Q: What surface of the nucleoid-associated protein YbaB from Streptomyces does this 66-residue minibinder cover?

Target: MSSSLKEQQQQAIEEFKKMRQALIDARNQVRTLSATARSRDGAVEVTVGTDGSPSGLRFPNNKFKEMTGQALAASVLEAMAASRAQVASRATAIIEAAGGVGPGTASGGALDRVNLDKLLDGGSLEEVLAPRRAGGEGRV

Starting binder: SSKMELKKMIKILEKLQKAMREQLKEAAKQGNKEEAKEIEENLELMDEMMELLKEFLEFLEEEEEN

Co-folded model of the target and the binder:
Amino acid sequence: MSSSLKEQQQQAIEEFKKMRQALIDARNQVRTLSATARSRDGAVEVTVGTDGSPSGLRFPNNKFKEMTGQALAASVLEAMAASRAQVASRATAIIEAAGGVGPGTASGGALDRVNLDKLLDGGSLEEVLAPRRAGGEGRV
Amino acid sequence: SSKMELKKMIKILEKLQKAMREQLKEAAKQGNKEEAKEIEENLELMDEMMELLKEFLEFLEEEEEN
């Protein structure tokens, strides 16, 4: 019994060791992430990084020459908001993929078999890691 | 949800670390230096993972509020 618990504990440790590198890689990807977006009128293009600070602003065409200052300012703000939204969306996707924590991910190991009800109730490690016995196989 | 999965992983790590700290005490009592060193290395790895998971959880919580 304690030998079986030791084996399940070691399996969980090995699963975390595999996950560690993916989490480190995800953090590095997020730190260097940037996104570029255009205003809907196509006049302004802004690039931002993860902190939301603009790193670039450009006029990809000559439409800005025909715009009022007020219209141009609105296009800049729109492009900034759009690029910030893209950075946030991409960072979220990277984080969700990194540890197998997103929808449809399957780690397949001991971590997937954890008894969540016991975990949330403050159960012992043995109760949390125990193989599911009652009705788990072949039942709805 | 992605936040619930991260919270689940953090809780699993906490339970695992608690058990390993008790195992470390027992290994030290028995003079088993090799086991104690291995447990200490694993505890340090679990600490790093806990920090990474909490950082990601904080990011996701901030993005949902904004």

A: Its two helices cover a largely nonpolar surface, including target Phe16, Met19, Leu23, Ile95 and several leucines from Leu111 to Leu125. All structures and binding changes here are computed, not measured. Each round alters the binder's best version so far, the parent.

Q: What does Leu52 to Ile do, where the leucine lies against target Leu23, Ile24 and Arg27?

A: Predicted binding is stronger, and Ile52 joins the parent. It meets the same three residues, so its different branching may simply fit them better.

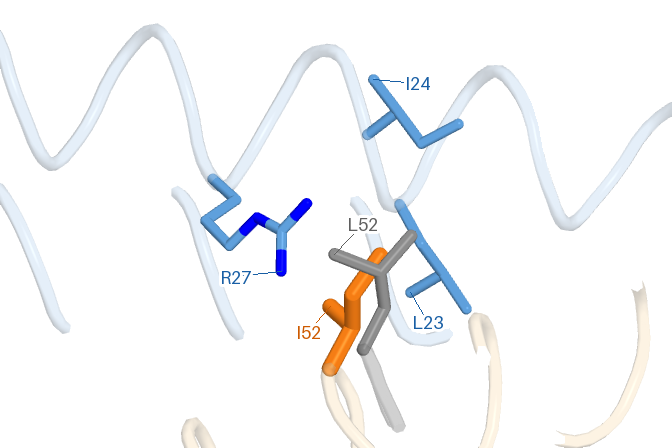
Leu52 to Ile, with the old side chain gray, the new one orange, and target Leu23, Ile24 and Arg27 blue. In every panel, a dashed line is a polar contact in that particular model; the discussion ignores those that don't recur across predictions.

Q: And Gln23 to Arg, replacing a hydrogen-bond partner of target Gln9?

A: Predicted binding is essentially unchanged, so the parent stays. Arginine keeps that bond and reaches target Lys6, without evident benefit.

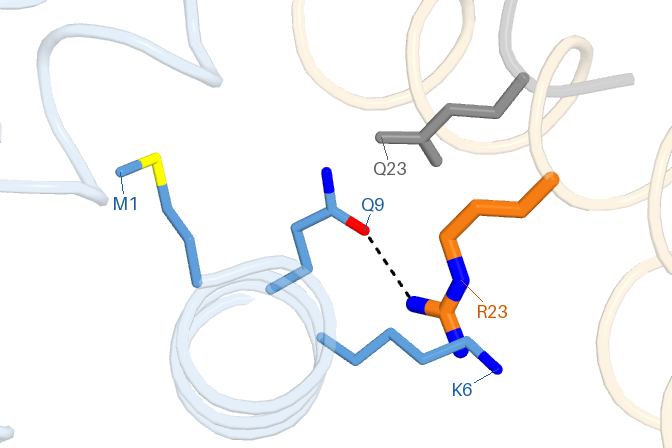
Gln23 to Arg, with target Lys6 and Gln9.

Q: Binder Phe56 rests on target Ala26, Arg27 and Ile95. What about Phe56 to Glu?

A: It is strongly disfavored by the calculation. Glutamate keeps only Ile95, and neighboring binder residues lose contacts. A new salt bridge from binder Glu55 to target Arg27 apparently cannot replace the ring's packing.

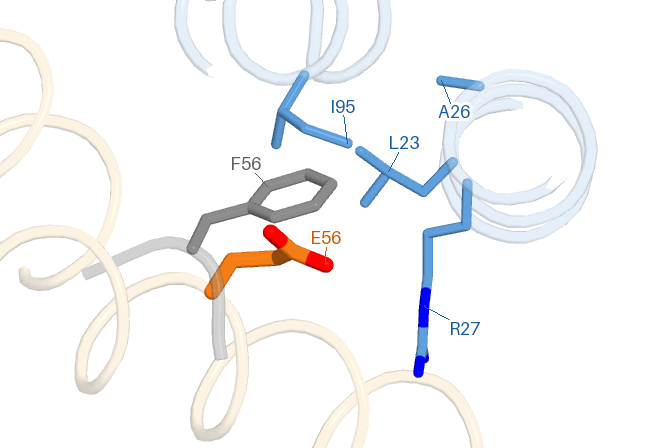
Phe56 to Glu, with target Ala26, Arg27 and Ile95.

Q: What of Glu38 to Thr, at a position without lasting target contact?

A: The prediction is about level, and the parent stands. Threonine also makes no steady contact, which probably explains it.

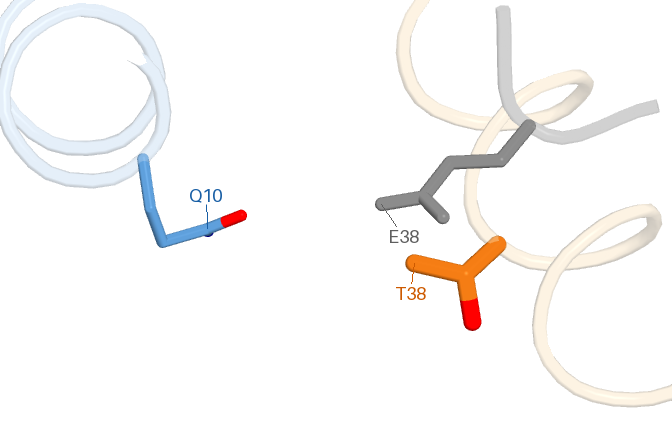
Glu38 to Thr, with target Gln10.

Q: Binder Lys15 touches target Leu119, Ala19 grazes Leu125, and Asn42 grazes Ile13 and Lys17. How do Lys15 to Val, Ala19 to Ile and Asn42 to Tyr fare together?

A: Predicted binding hardly moves, and none is kept. Valine retains Leu119, isoleucine only skims the Leu125 region, and tyrosine meets Ile13. The binder shifts, and contacts gained and lost may cancel.

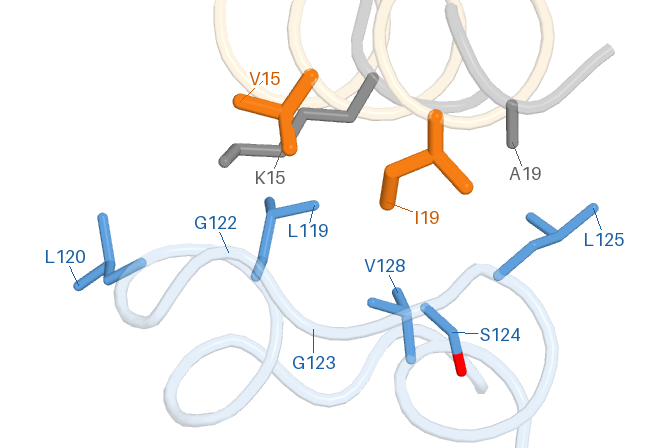
Lys15 to Val and Ala19 to Ile, with target Leu119 and Leu125.

Q: And Met9 to Tyr, Leu13 to Phe and Glu48 to Leu? The originals respectively touch target Met19, touch Phe16 and form a salt bridge with Arg20.

A: This variant comes out far behind in the prediction. In a shifted pose, tyrosine only brushes target Gly99, phenylalanine meets Met19 and leucine meets Ile24. Losing the methionine's packing or the salt bridge could be responsible.

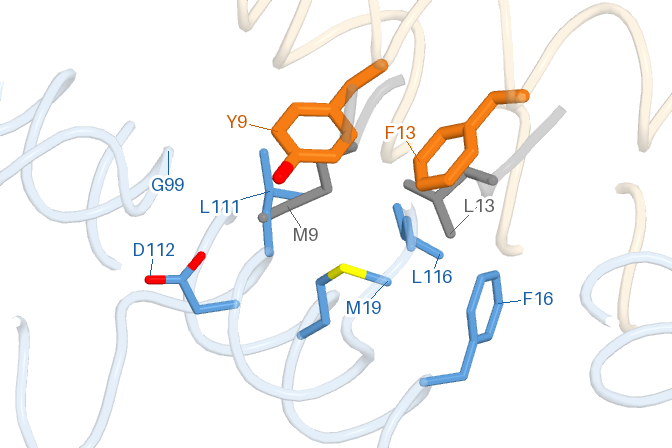
Met9 to Tyr and Leu13 to Phe, with target Phe16, Met19 and Gly99.

Q: What about Ala19 to Leu alone, where alanine scarcely reaches target Leu125?

A: It is expected to enhance affinity and is carried forward. Leucine settles against Leu125, plausibly filling a gap that the differently branched isoleucine did not. The binder also shifts, bringing its Met9 and Ile12 against target Leu111.

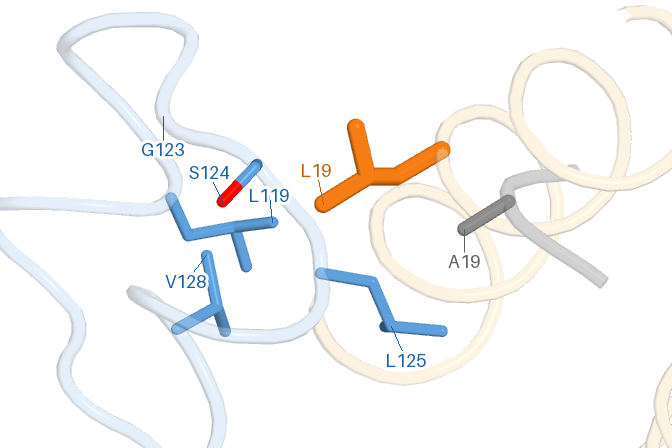
Ala19 to Leu, with target Leu119, Leu125 and Val128.

Q: Binder Gln23 now leans on target Leu125. What does Gln23 to Glu do?

A: Predicted binding stays about the same, and glutamine remains. The similarly shaped glutamate keeps that contact, suggesting charge matters little here.

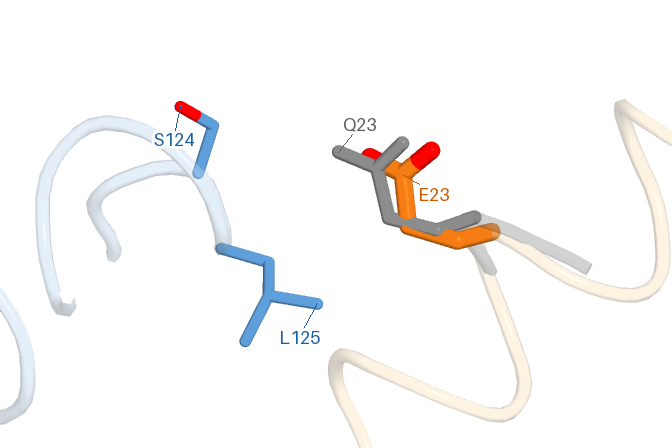
Gln23 to Glu, with target Ser124 and Leu125.

Q: And Phe56 to Val, replacing the ring against target Ala26, Arg27 and Ile95?

A: Predicted binding is much weaker. No reliable arrangement of the complex emerges, so new contacts cannot be read. Valine is nonpolar but probably too short to span those residues.

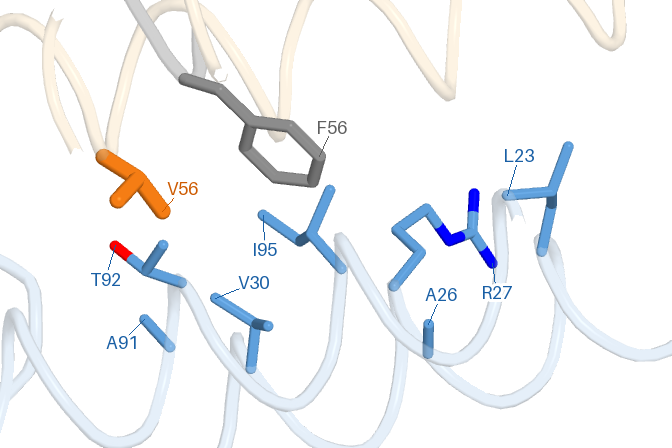
Phe56 to Val, with target Ala26, Arg27 and Ile95.

Q: Binder Leu16 touches target Phe16, while binder Met49 and Ile52 line the target helix from Phe16 to Arg27. What about Leu16 to Ile, Met49 to Gln and Ile52 to Asp?

A: The calculation heavily disfavors them and cannot place the binder with confidence. Polar groups on this greasy stripe would likely shed water without compensation, though no single substitution can be blamed.

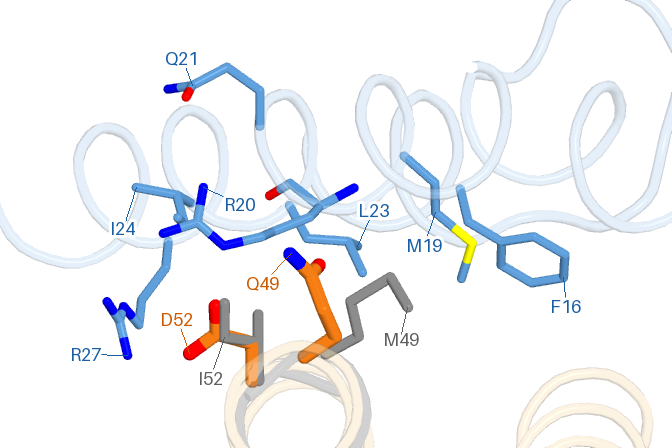
Met49 to Gln and Ile52 to Asp, laid onto the parent's pose, with target Phe16, Leu23 and Arg27.

Q: How about Ser2 to Asn, Leu6 to Asn and Leu53 to Trp? Serine hydrogen-bonds to target Glu96, and the leucines touch Gly99 and Leu23, respectively.

A: Predicted binding is sharply reduced. Neither asparagine holds a contact, tryptophan lies on Gly99 instead of Leu23, and binder Met9 leaves target Met19. Both lost contacts and added bulk may contribute.

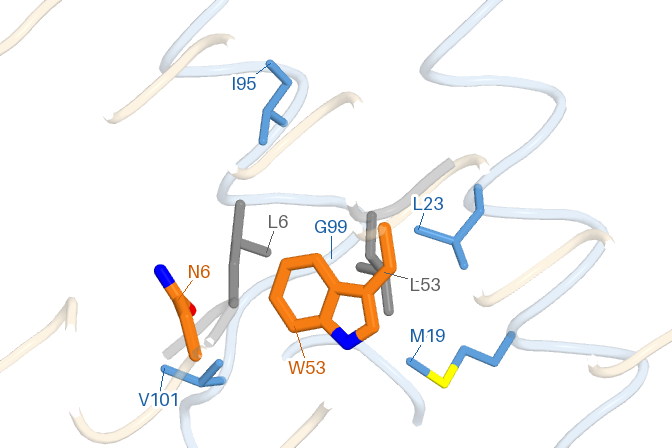
Leu53 to Trp and Leu6 to Asn, with target Met19, Leu23 and Gly99.

Q: What does Leu13 to Phe do alone, where leucine contacts target Phe16?

A: It roughly ties with the parent in the prediction and is not kept. The ring touches both Phe16 and Met19. This tolerance suggests the earlier trio containing it suffered from its other substitutions, although the parent differed.

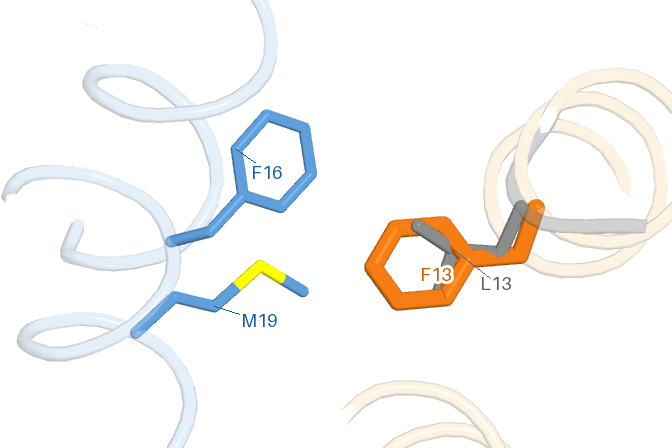
Leu13 to Phe, with target Phe16 and Met19.

Q: Binder Ile12 touches target Leu111 and Leu116, Met20 touches Leu125, and Glu48 pairs with Arg20. What of Ile12 to Leu, Met20 to Ile and Glu48 to Tyr?

A: They are expected to reduce affinity greatly. Leucine meets target Pro103, Leu111 and Leu119, isoleucine loses contact, and tyrosine moves to Ile24 and Arg27, hydrogen-bonding to the latter. That seemingly cannot repay the lost packing and salt bridge.

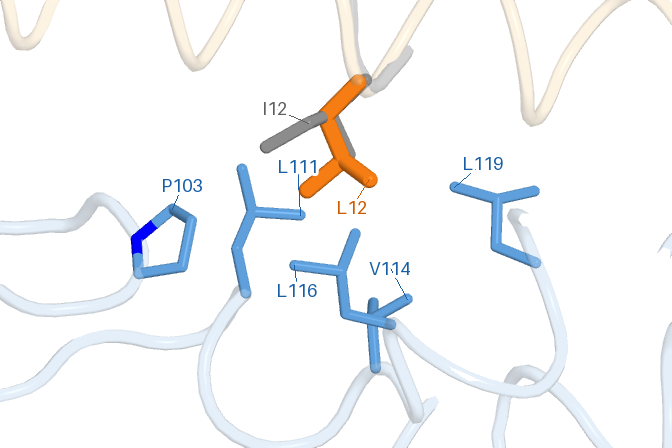
Ile12 to Leu, with target Pro103, Leu111, Leu116 and Leu119.

Q: And Ile12 to Met, starting from those same contacts with target Leu111 and Leu116?

A: Predicted binding is weaker. Methionine keeps both and adds Leu119, but binder Glu5, Leu6 and Leu19 lose contacts. The longer chain may unsettle the first helix.

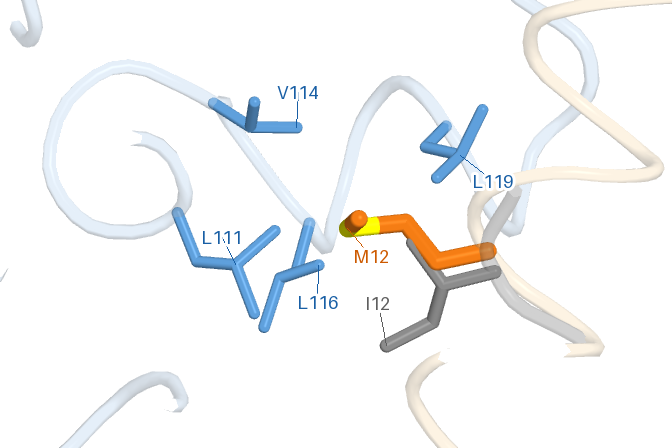
Ile12 to Met, with target Leu111, Leu116 and Leu119.

Q: Binder Leu60 sits on target Thr92 and Ile95. How does Leu60 to Phe fare?

A: The calculation has no clear preference, so leucine stays. The ring touches the same pair, and its extra size apparently adds little.

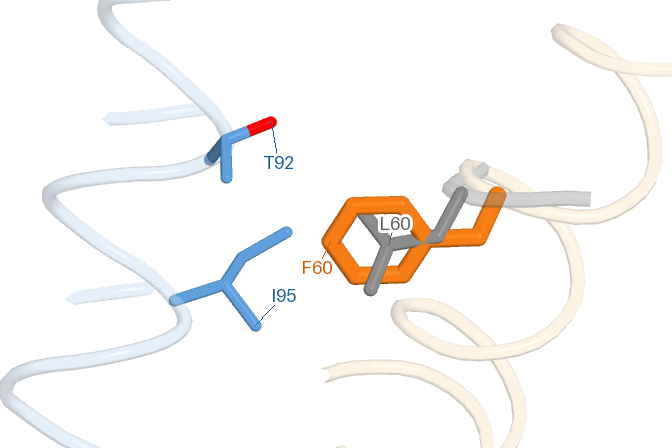
Leu60 to Phe, with target Thr92 and Ile95.

Q: What about Ser2 to Pro, Met46 to Phe and Phe59 to Tyr? Serine hydrogen-bonds to target Glu96, methionine has no steady partner, and phenylalanine touches Ala91 and Ile95.

A: The set comes out ahead in the prediction and enters the parent. Proline rests on target Thr92, the new phenylalanine reaches Phe16, and tyrosine adds Thr50. Ring-on-ring packing at Phe16 is a plausible gain, but this round cannot apportion credit.

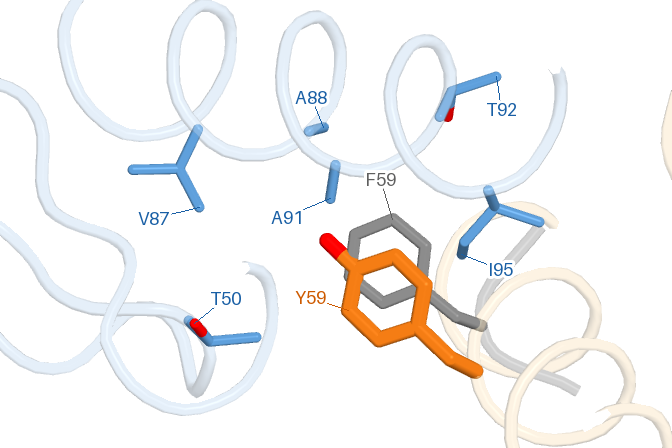
Phe59 to Tyr, with target Thr50, Ala91 and Ile95.

Q: What does Phe56 to Val do in this parent, where the ring still spans target Ala26, Arg27 and Ile95?

A: Predicted binding is reduced, though less drastically than before. Valine reaches only Ile95, supporting the idea that the ring bridges two target helices.

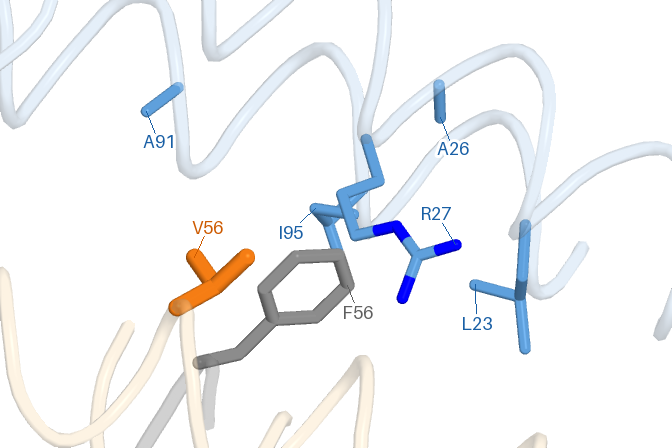
Phe56 to Val in the updated parent, with target Ala26, Arg27 and Ile95.

Q: And Gln23 to Phe, Phe46 to Leu and Glu48 to Gln? The originals respectively brush target Gln9 and Leu125, touch Phe16 and pair with Arg20.

A: They are disfavored by the calculation. The binder shifts, with its Phe23 making no lasting contact, Leu46 keeping target Phe16, and Gln48 hydrogen-bonding to Arg20. Losing the charge pair or the ring at position 46 might explain it.

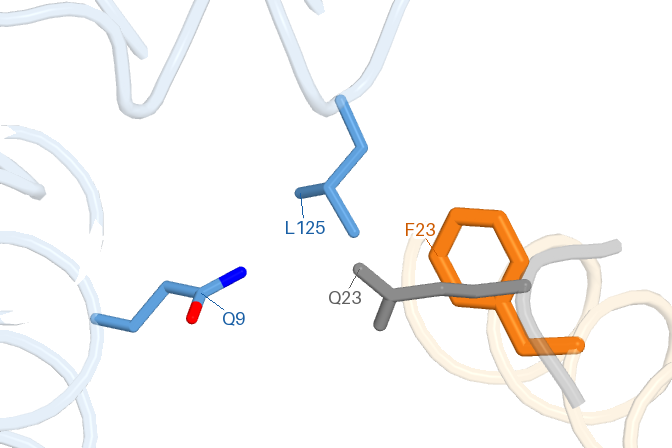
Gln23 to Phe, with target Gln9 and Leu125.

Q: Binder Leu6 lies against target Ile95 and Gly99. What about Leu6 to Thr?

A: Predicted binding is practically unchanged, and leucine is retained. Threonine only grazes Ile95, so close packing here appears dispensable.

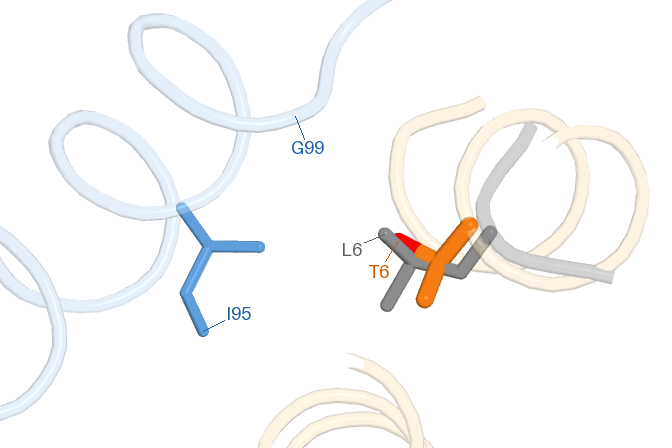
Leu6 to Thr, with target Ile95 and Gly99.

Q: Which design is best overall?

A: The one carrying Ser2 to Pro, Ala19 to Leu, Met46 to Phe, Leu52 to Ile and Phe59 to Tyr. Its predicted binding is far stronger than the starting binder's, and its interface is confidently modelled.

Final binder: SPKMELKKMIKILEKLQKLMREQLKEAAKQGNKEEAKEIEENLELFDEMMEILKEFLEYLEEEEEN

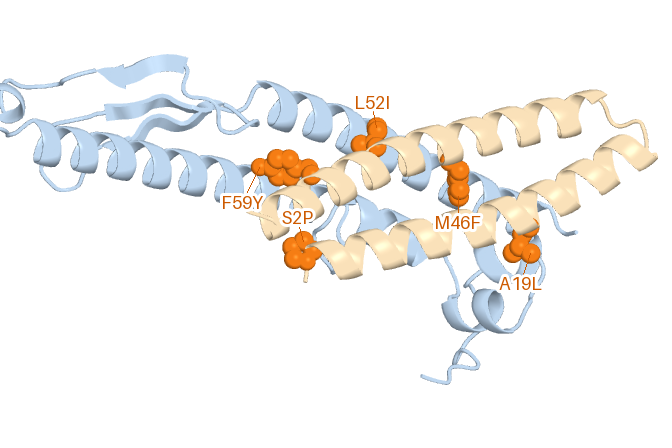
The final complex, with the target pale blue, the binder pale orange and substituted side chains as orange spheres.

Q: What does this target want from a binder?

A: The predictions favor nonpolar side chains of the proper shape: binder Phe56 bridging target Ala26, Arg27 and Ile95, Ile52 on target Leu23 and Ile24, Leu19 on target Leu125, and Ile12 rather than methionine by target Leu111. Binder Pro2, Phe46 and Tyr59 are favored as a group.

They also suggest keeping binder Met9, Met49, Leu53 and the Glu48 salt bridge to target Arg20, though that evidence comes only from combined substitutions. Binder positions 6, 13, 23, 38 and 60 tolerate the single substitutions tried. The predictions argue against a small or charged residue at 56 and, less directly, polar ones at 49 and 52. An extra local contact may be no gain if it costs packing elsewhere.